The target was Killer suppression protein HigA from Gordonia namibiensis.

Target sequence: MIVRYGSGKDRKLASDMKLARRDLGDQQAKGLAKRIKQLESADTLGDVFPPAPGKWHWLTGDRAGQAAGTIKDGLRLIIEPNNGEENPPRDATVVTVVEVSEHYEKRR

Starting minibinder sequence: DSPAAIRQYRRAALTTVKKLIKKDPSLSDAQVVEYVSRAMAINRDFVKGGASPDEALALTERAFGVN

Modelled complex:
């Protein structure tokens, strides 16, 4: 898939391992890179959902229409499909990274 | 079209549009989505016209000015 970024911060975290290791630590930085590579290697968003790794799932409530994948304990990658209104979300070939967030509120 | 053929067109389109984004980083998300759809249709037309997968990819890339 084509991976787009909602912010330059998230783009740098995904593409600059030195920055990611500094901000997230070694294991979470490697986990983030693995999740991004998974997204880039897949043809459609639906291809990353189970049984594929990463525990990708749809979010609900205020994040309805967004999906999350596990990076490392307490860290997750939140994305949304850029499929237009005419295509089902699972057929999306373009996704946008919305947030790299911990389960606990550490980002301000 | 078969599922295998659709996967081929989609992969060719993604390859083509990734190169287009590198050439023009200012493309909007809406433009990127539209170009993937167009590239799929163009690649399908070349394959149905008798091009091999490699030839159809090269022709699709040329149609988008990438290669």

All structures and binding effects described here were predicted by computation rather than measured.

## Mutant 1: R11M and D29G

R11M with D29G was predicted to diminish binding sharply, and the starting sequence remained the working design. Binder Arg11, in helix 1, had formed a salt bridge with target Asp43, and binder Asp29, in helix 2, another with target Arg4. The mutant could not be placed reliably on the target, plausibly because it lacked both charge pairs, although their separate contributions were unresolved.

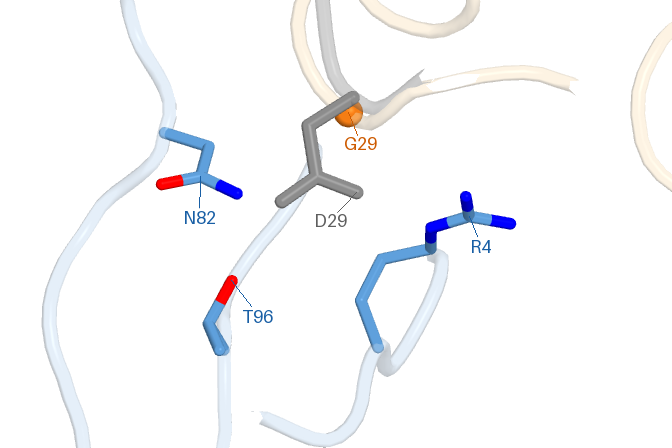
D29G laid onto the earlier design's pose near target Arg4, Asn82 and Thr96, with the old side chain gray, the new one orange and target residues blue. Throughout, dashed lines are the polar contacts of just the one model drawn; the text follows the consensus of the predictions, so the two can differ.

## Mutant 2: T16I and F64L

Predicted affinity fell with T16I and F64L. Neither Thr16 in binder helix 1 nor Phe64 in helix 3 had touched the target consistently, so lost contacts did not explain the result or the mutant's uncertain binding geometry.

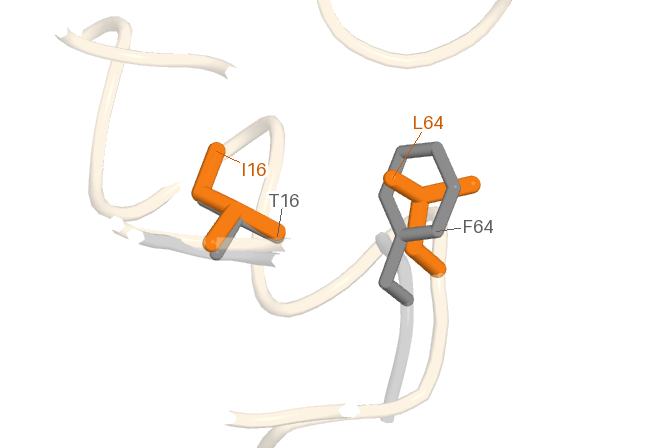
T16I and F64L, with no target residue close enough to be drawn.

## Mutant 3: K18R, A30E and N67Q

The combination of K18R, A30E and N67Q ranked lower than the working design. Binder Lys18 had rested against target Ile2 and hydrogen-bonded to the backbone of target Glu40, whereas binder Ala30 and Asn67 had no stable partners. Arginine can in principle do what lysine did here, and with no dependable model of the complex, the cause remained unclear.

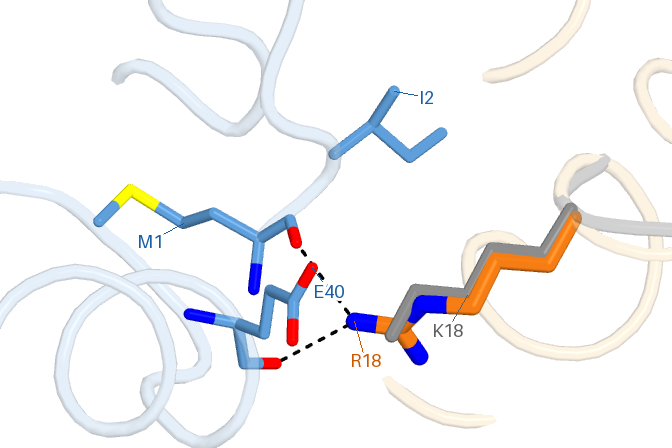
K18R beside target Met1, Ile2 and Glu40.

## Mutant 4: L14R and V17A

Together, L14R and V17A were computed to be strongly unfavorable. Leu14 and Val17 of binder helix 1 had both covered target Ile2, with Leu14 also reaching target Asp43. Introducing a charge and shortening its neighbor probably spoiled this nonpolar patch, and no clear binding mode emerged.

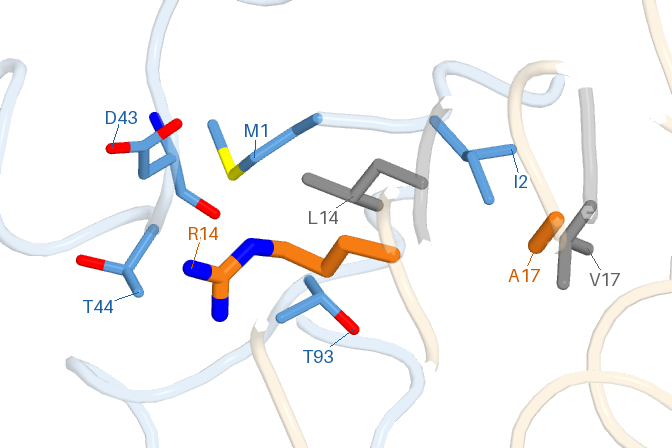
L14R and V17A near target Met1, Ile2, Asp43, Thr44 and Thr93.

## Mutant 5: R10K, K18Q and I21T

R10K, K18Q and I21T were jointly predicted to be deleterious, leaving the working design unchanged. Binder Arg10 had lain against target Thr44 and Thr93, while binder Lys18 and Ile21 had met target Ile2. The mutant's placement was uncertain, but shorter side chains at all three sites may have loosened the fit of helix 1.

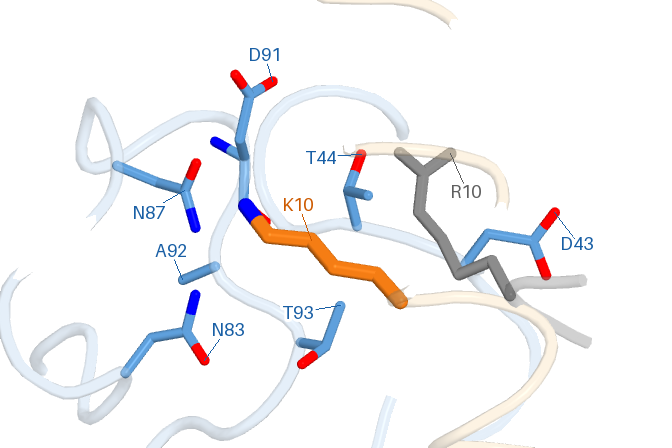
R10K with target Asp43, Thr44, Asn83, Asn87, Asp91, Ala92 and Thr93.

## Mutant 6: L27Y and D29L

With L27Y and D29L, predicted affinity fell steeply. Both binder positions had engaged target Arg4: Leu27, in a loop, through a backbone hydrogen bond, and Asp29 through a salt bridge. Tyrosine retains the backbone groups, but leucine cannot pair with a positive charge, making D29L the likelier reason that no convincing complex was obtained.

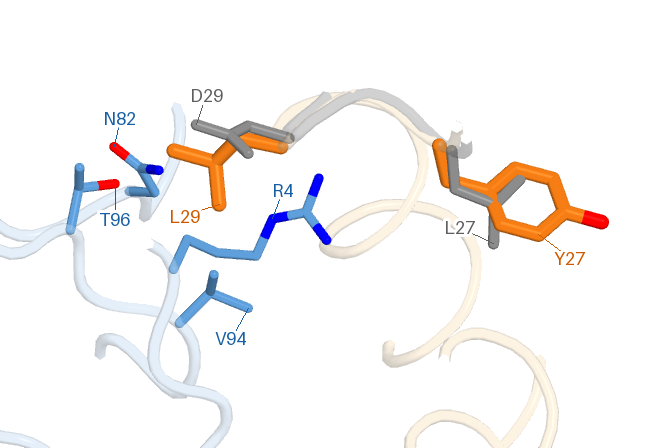
D29L and L27Y superimposed on the earlier pose, near target Arg4, Asn82, Val94 and Thr96.

## Mutant 7: R11F and V17A

The mutant carrying R11F and V17A ranked far lower. Phenylalanine offered no polar partner for target Asp43, which binder Arg11 had engaged, and alanine offered less surface to target Ile2 than binder Val17 had. Either loss could have contributed to the poorly defined pose.

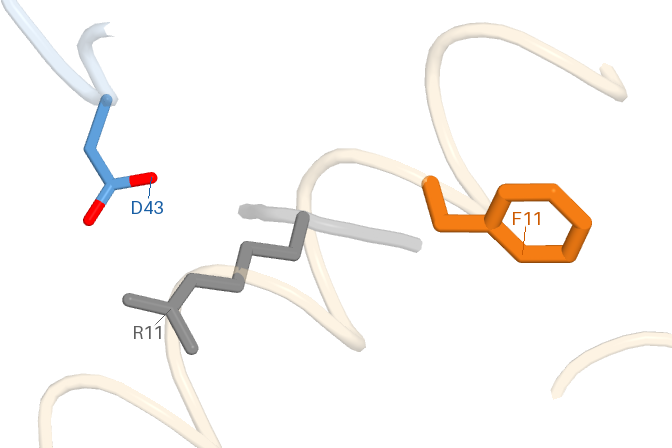
R11F next to target Asp43.

## Mutant 8: L14Y and L27N

L14Y with L27N was predicted to boost binding greatly, and this mutant became the working design. Binder Tyr14 kept leucine's contacts with target Ile2 and Asp43, extended to Met1 and Thr93, and hydrogen-bonded to the Asp43 backbone. Binder Asn27 simply preserved the backbone bond to target Arg4. Tyrosine's broad ring and polar tip therefore seemed the likelier source of the gain, though L14Y was not tested alone.

Neighboring contacts also shifted. The salt bridge to target Asp43 passed from binder Arg11 to Arg10, binder Arg7 settled against Asp43, and binder Val32 reached target Arg4.

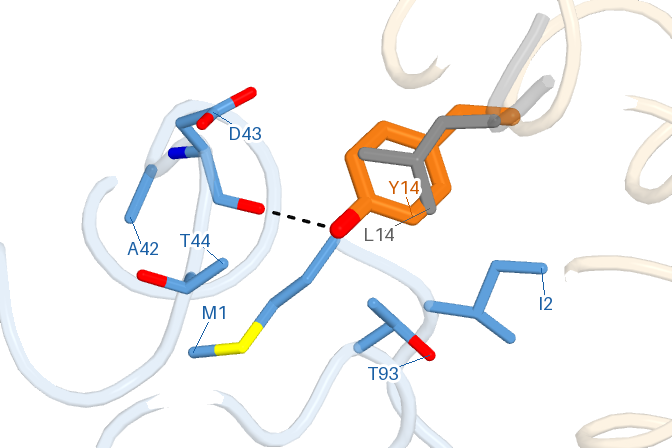
L14Y among target Met1, Ile2, Ala42, Asp43, Thr44 and Thr93.

## Mutant 9: R7M and I21L

R7M and I21L were computed to be highly unfavorable relative to the new working design. Binder Arg7 had leaned on target Asp43, while binder Ile21 had only grazed target Ile2 and Arg4. Removing a positive charge near the aspartate may have mattered, but these modest contacts did not fully explain why the binding mode became uncertain.

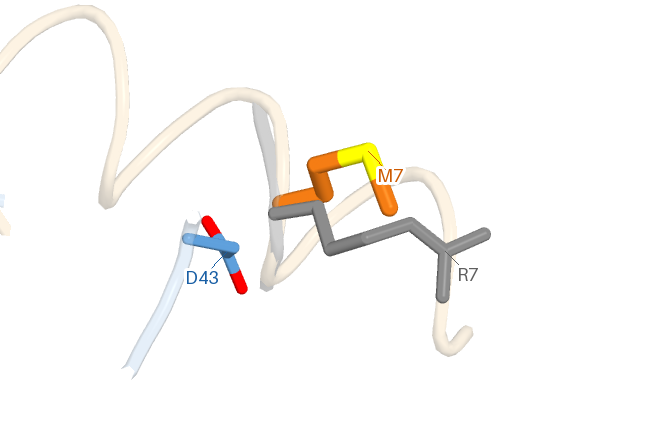
R7M overlaid on the earlier pose beside target Asp43.

## Mutant 10: R10Y, S28E and V36P

Predicted affinity dropped markedly with R10Y, S28E and V36P. Tyrosine could not sustain binder Arg10's salt bridge to target Asp43, and proline risked distorting helix 2 where binder Val36 had met target Thr93. Ser28, in the binder loop, had merely brushed target Arg4. No trustworthy pose was available to distinguish these effects.

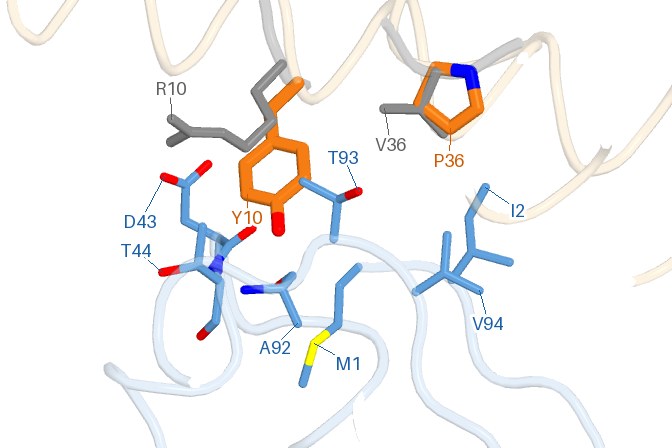
R10Y and V36P placed on the earlier pose, with target Met1, Ile2, Asp43, Thr44, Ala92, Thr93 and Val94.

## Mutant 11: R10Y, Y14E and V36A

The replacements R10Y, Y14E and V36A were predicted to be severely deleterious. All three original binder residues had touched target Thr93, and Arg10 and Tyr14 had also held target Asp43. Losing a positive charge and adding a negative one near that aspartate probably created repulsion, while alanine offered less packing. The complex could not be modelled with confidence.

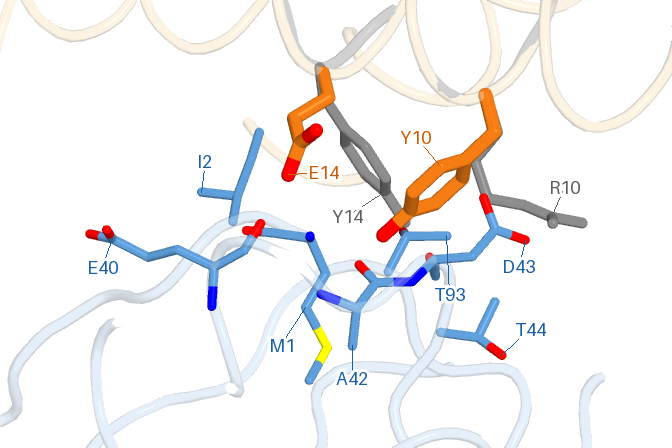
Y14E and R10Y on the earlier pose, near target Met1, Ile2, Glu40, Ala42, Asp43, Thr44 and Thr93.

## Mutant 12: R7L and Y14W

Pairing R7L with Y14W gave a mutant that ranked much lower. Tryptophan is aromatic but bulkier than tyrosine and lacks its hydroxyl, so it may not have reproduced binder Tyr14's fit or its hydrogen bond to the target Asp43 backbone. Leucine also removed binder Arg7's charge beside Asp43, and the mutant's position on the target was unresolved.

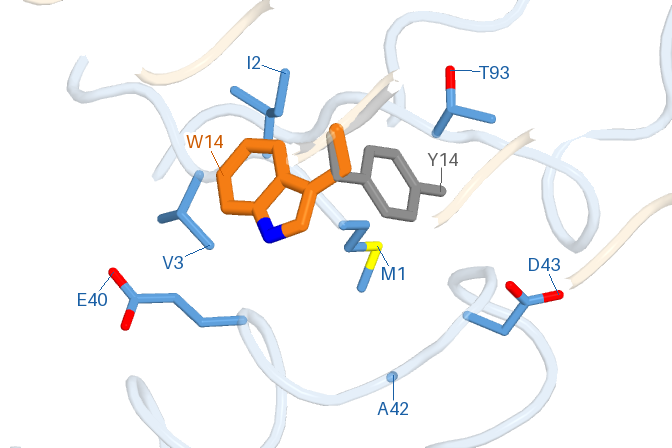
Y14W superimposed on the earlier pose among target Met1, Ile2, Val3, Glu40, Ala42, Asp43 and Thr93.

## Mutant 13: R10T and V32F

R10T and V32F were predicted to diminish binding substantially. Threonine lacked the reach and charge with which binder Arg10 had engaged target Asp43, Thr44 and Thr93. In helix 2, phenylalanine may have crowded the space that binder Val32 had filled against target Ile2, Arg4 and Val94. No reliable arrangement of the two chains was found.

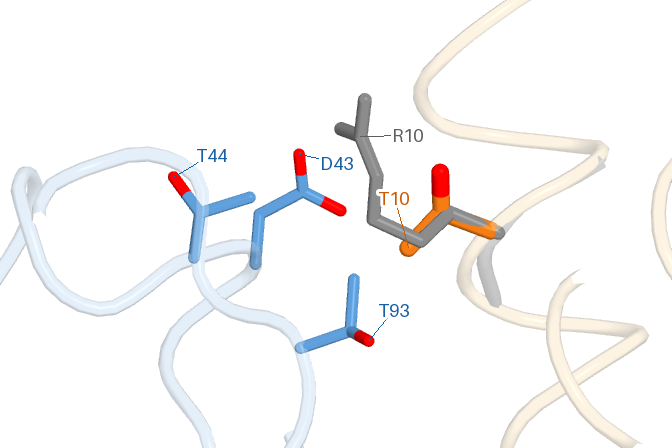
R10T laid onto the earlier pose beside target Asp43, Thr44 and Thr93.

## Mutant 14: R10K and D29L

The computed effect of R10K with D29L was very unfavorable, and the working design was retained. Binder Asp29 had bridged to target Arg4, touched Asn82 and hydrogen-bonded to Thr96, a polar setting ill suited to leucine. Lysine kept binder Arg10's charge near target Asp43 but not its flat, branched tip. With the pose in doubt, whether lysine alone would suffice stayed unknown.

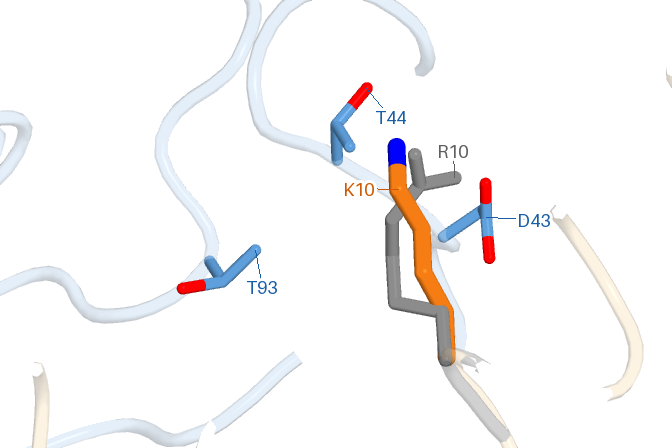
R10K overlaid on the earlier pose with target Asp43, Thr44 and Thr93.

## Mutant 15: Y14D and I21V

Y14D and I21V brought a large fall in predicted affinity. Aspartate removed the binder ring that had spanned target Met1, Ile2, Asp43 and Thr93, and put like charges close together. Since binder Ile21 had been peripheral, Y14D more plausibly accounted for the lack of a well-defined complex.

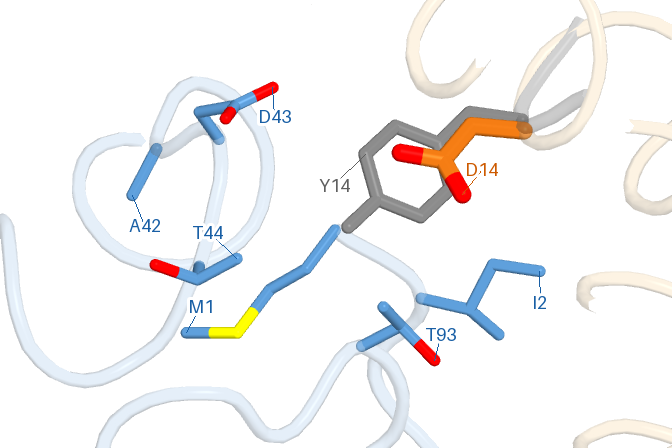
Y14D on the earlier pose among target Met1, Ile2, Ala42, Asp43, Thr44 and Thr93.

## Mutant 16: K18R and K22A

K18R with K22A was predicted to be beneficial, and both replacements entered the working design. Binder Lys18 had by this stage only rested on target Ile2. Arg18 kept that contact and hydrogen-bonded to the backbones of target Met1 and Glu40, as suits a side chain with several donors. Binder position 22 had no lasting contact before or after, and binder Val32 lost touch with target Ile2.

The new bonds offered the likeliest explanation. K18R had also appeared in the lower-ranked mutant 3, however, so any benefit apparently depended on the accompanying sequence.

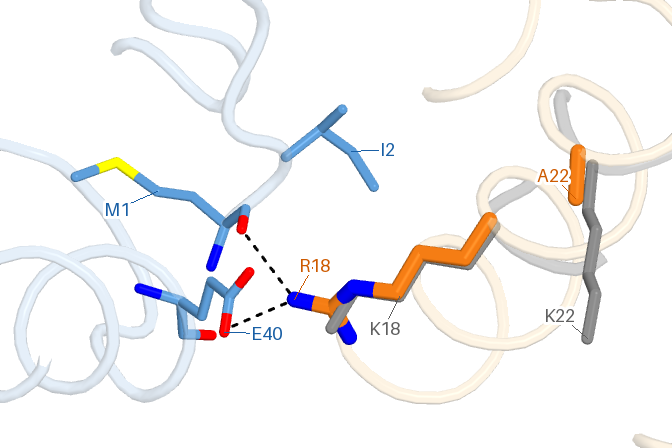
K18R and K22A, shown with target Met1, Ile2 and Glu40.

## Mutant 17: R10F, R18Q and D29I

The set R10F, R18Q and D29I ranked far below the working design. Nonpolar residues at binder positions 10 and 29 could not form the salt bridges to target Asp43 and Arg4, and glutamine was probably too short to match binder Arg18's bonds to the target backbone. The predictions did not settle on a credible pose.

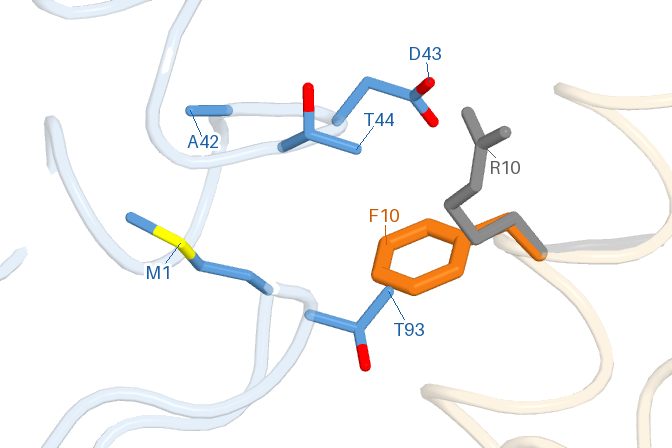
R10F placed on the earlier pose near target Met1, Ala42, Asp43, Thr44 and Thr93.

## Mutant 18: R11Q, N27L and S37D

Predicted affinity rose with R11Q, N27L and S37D, and all three were kept. Binder Arg11 had only skimmed target Ser41 and Asp43, whereas Gln11 hydrogen-bonded to Asp43. With binder Arg10 supplying the salt bridge, a shorter neutral donor may have fitted better. Restoring binder Leu27 preserved the backbone bond to target Arg4, and binder position 37 remained without a steady partner. The replacements were not tested separately.

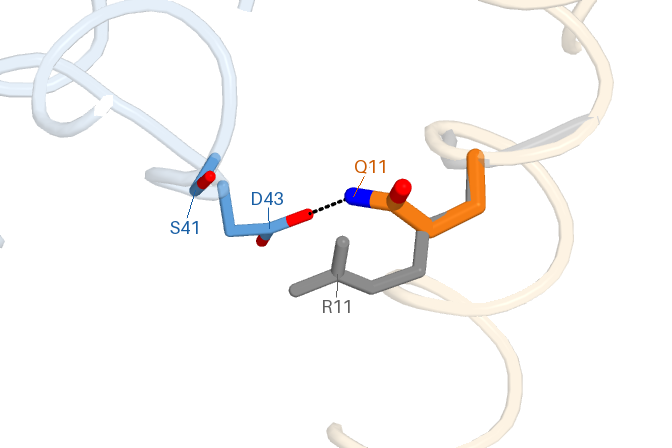
R11Q beside target Ser41 and Asp43.

## Final design and interface preferences

Mutant 18 was the best design overall, ranking far higher than the start with a confidently predicted interface. It carried R11Q, L14Y, K18R, K22A and S37D.

Final sequence: DSPAAIRQYRQAAYTTVRKLIAKDPSLSDAQVVEYVDRAMAINRDFVKGGASPDEALALTERAFGVN

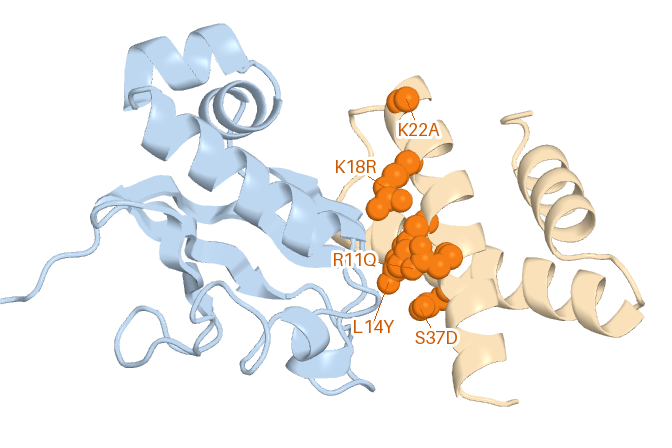
The final complex, with the target pale blue, the binder pale orange and side chains that differ from the start as orange spheres.

On binder helix 1, the predictions favored tyrosine at position 14, covering target Met1, Ile2 and Thr93 while bonding to the Asp43 backbone. Around target Asp43 they favored charged or polar binder residues: Arg10 for the salt bridge, Gln11 for a hydrogen bond and Arg7 alongside. At binder position 18, arginine's long reach and donors suited the backbones of target Met1 and Glu40.

On helix 2, they favored an aspartate at position 29, paired with target Arg4 and Thr96, and compact valines at 32, 33 and 36 against the surface formed by target Arg4, Asn82, Thr93 and Val94. Binder position 27 bound through its backbone and accommodated leucine or asparagine.

Because every mutant combined replacements, the cautions apply less certainly to any one position. The predictions argued against acidic residues, arginine or tryptophan at binder position 14, nonpolar residues facing target Asp43 from positions 7, 10 and 11, loss of the acid at 29, and added bulk or proline among the helix 2 valines.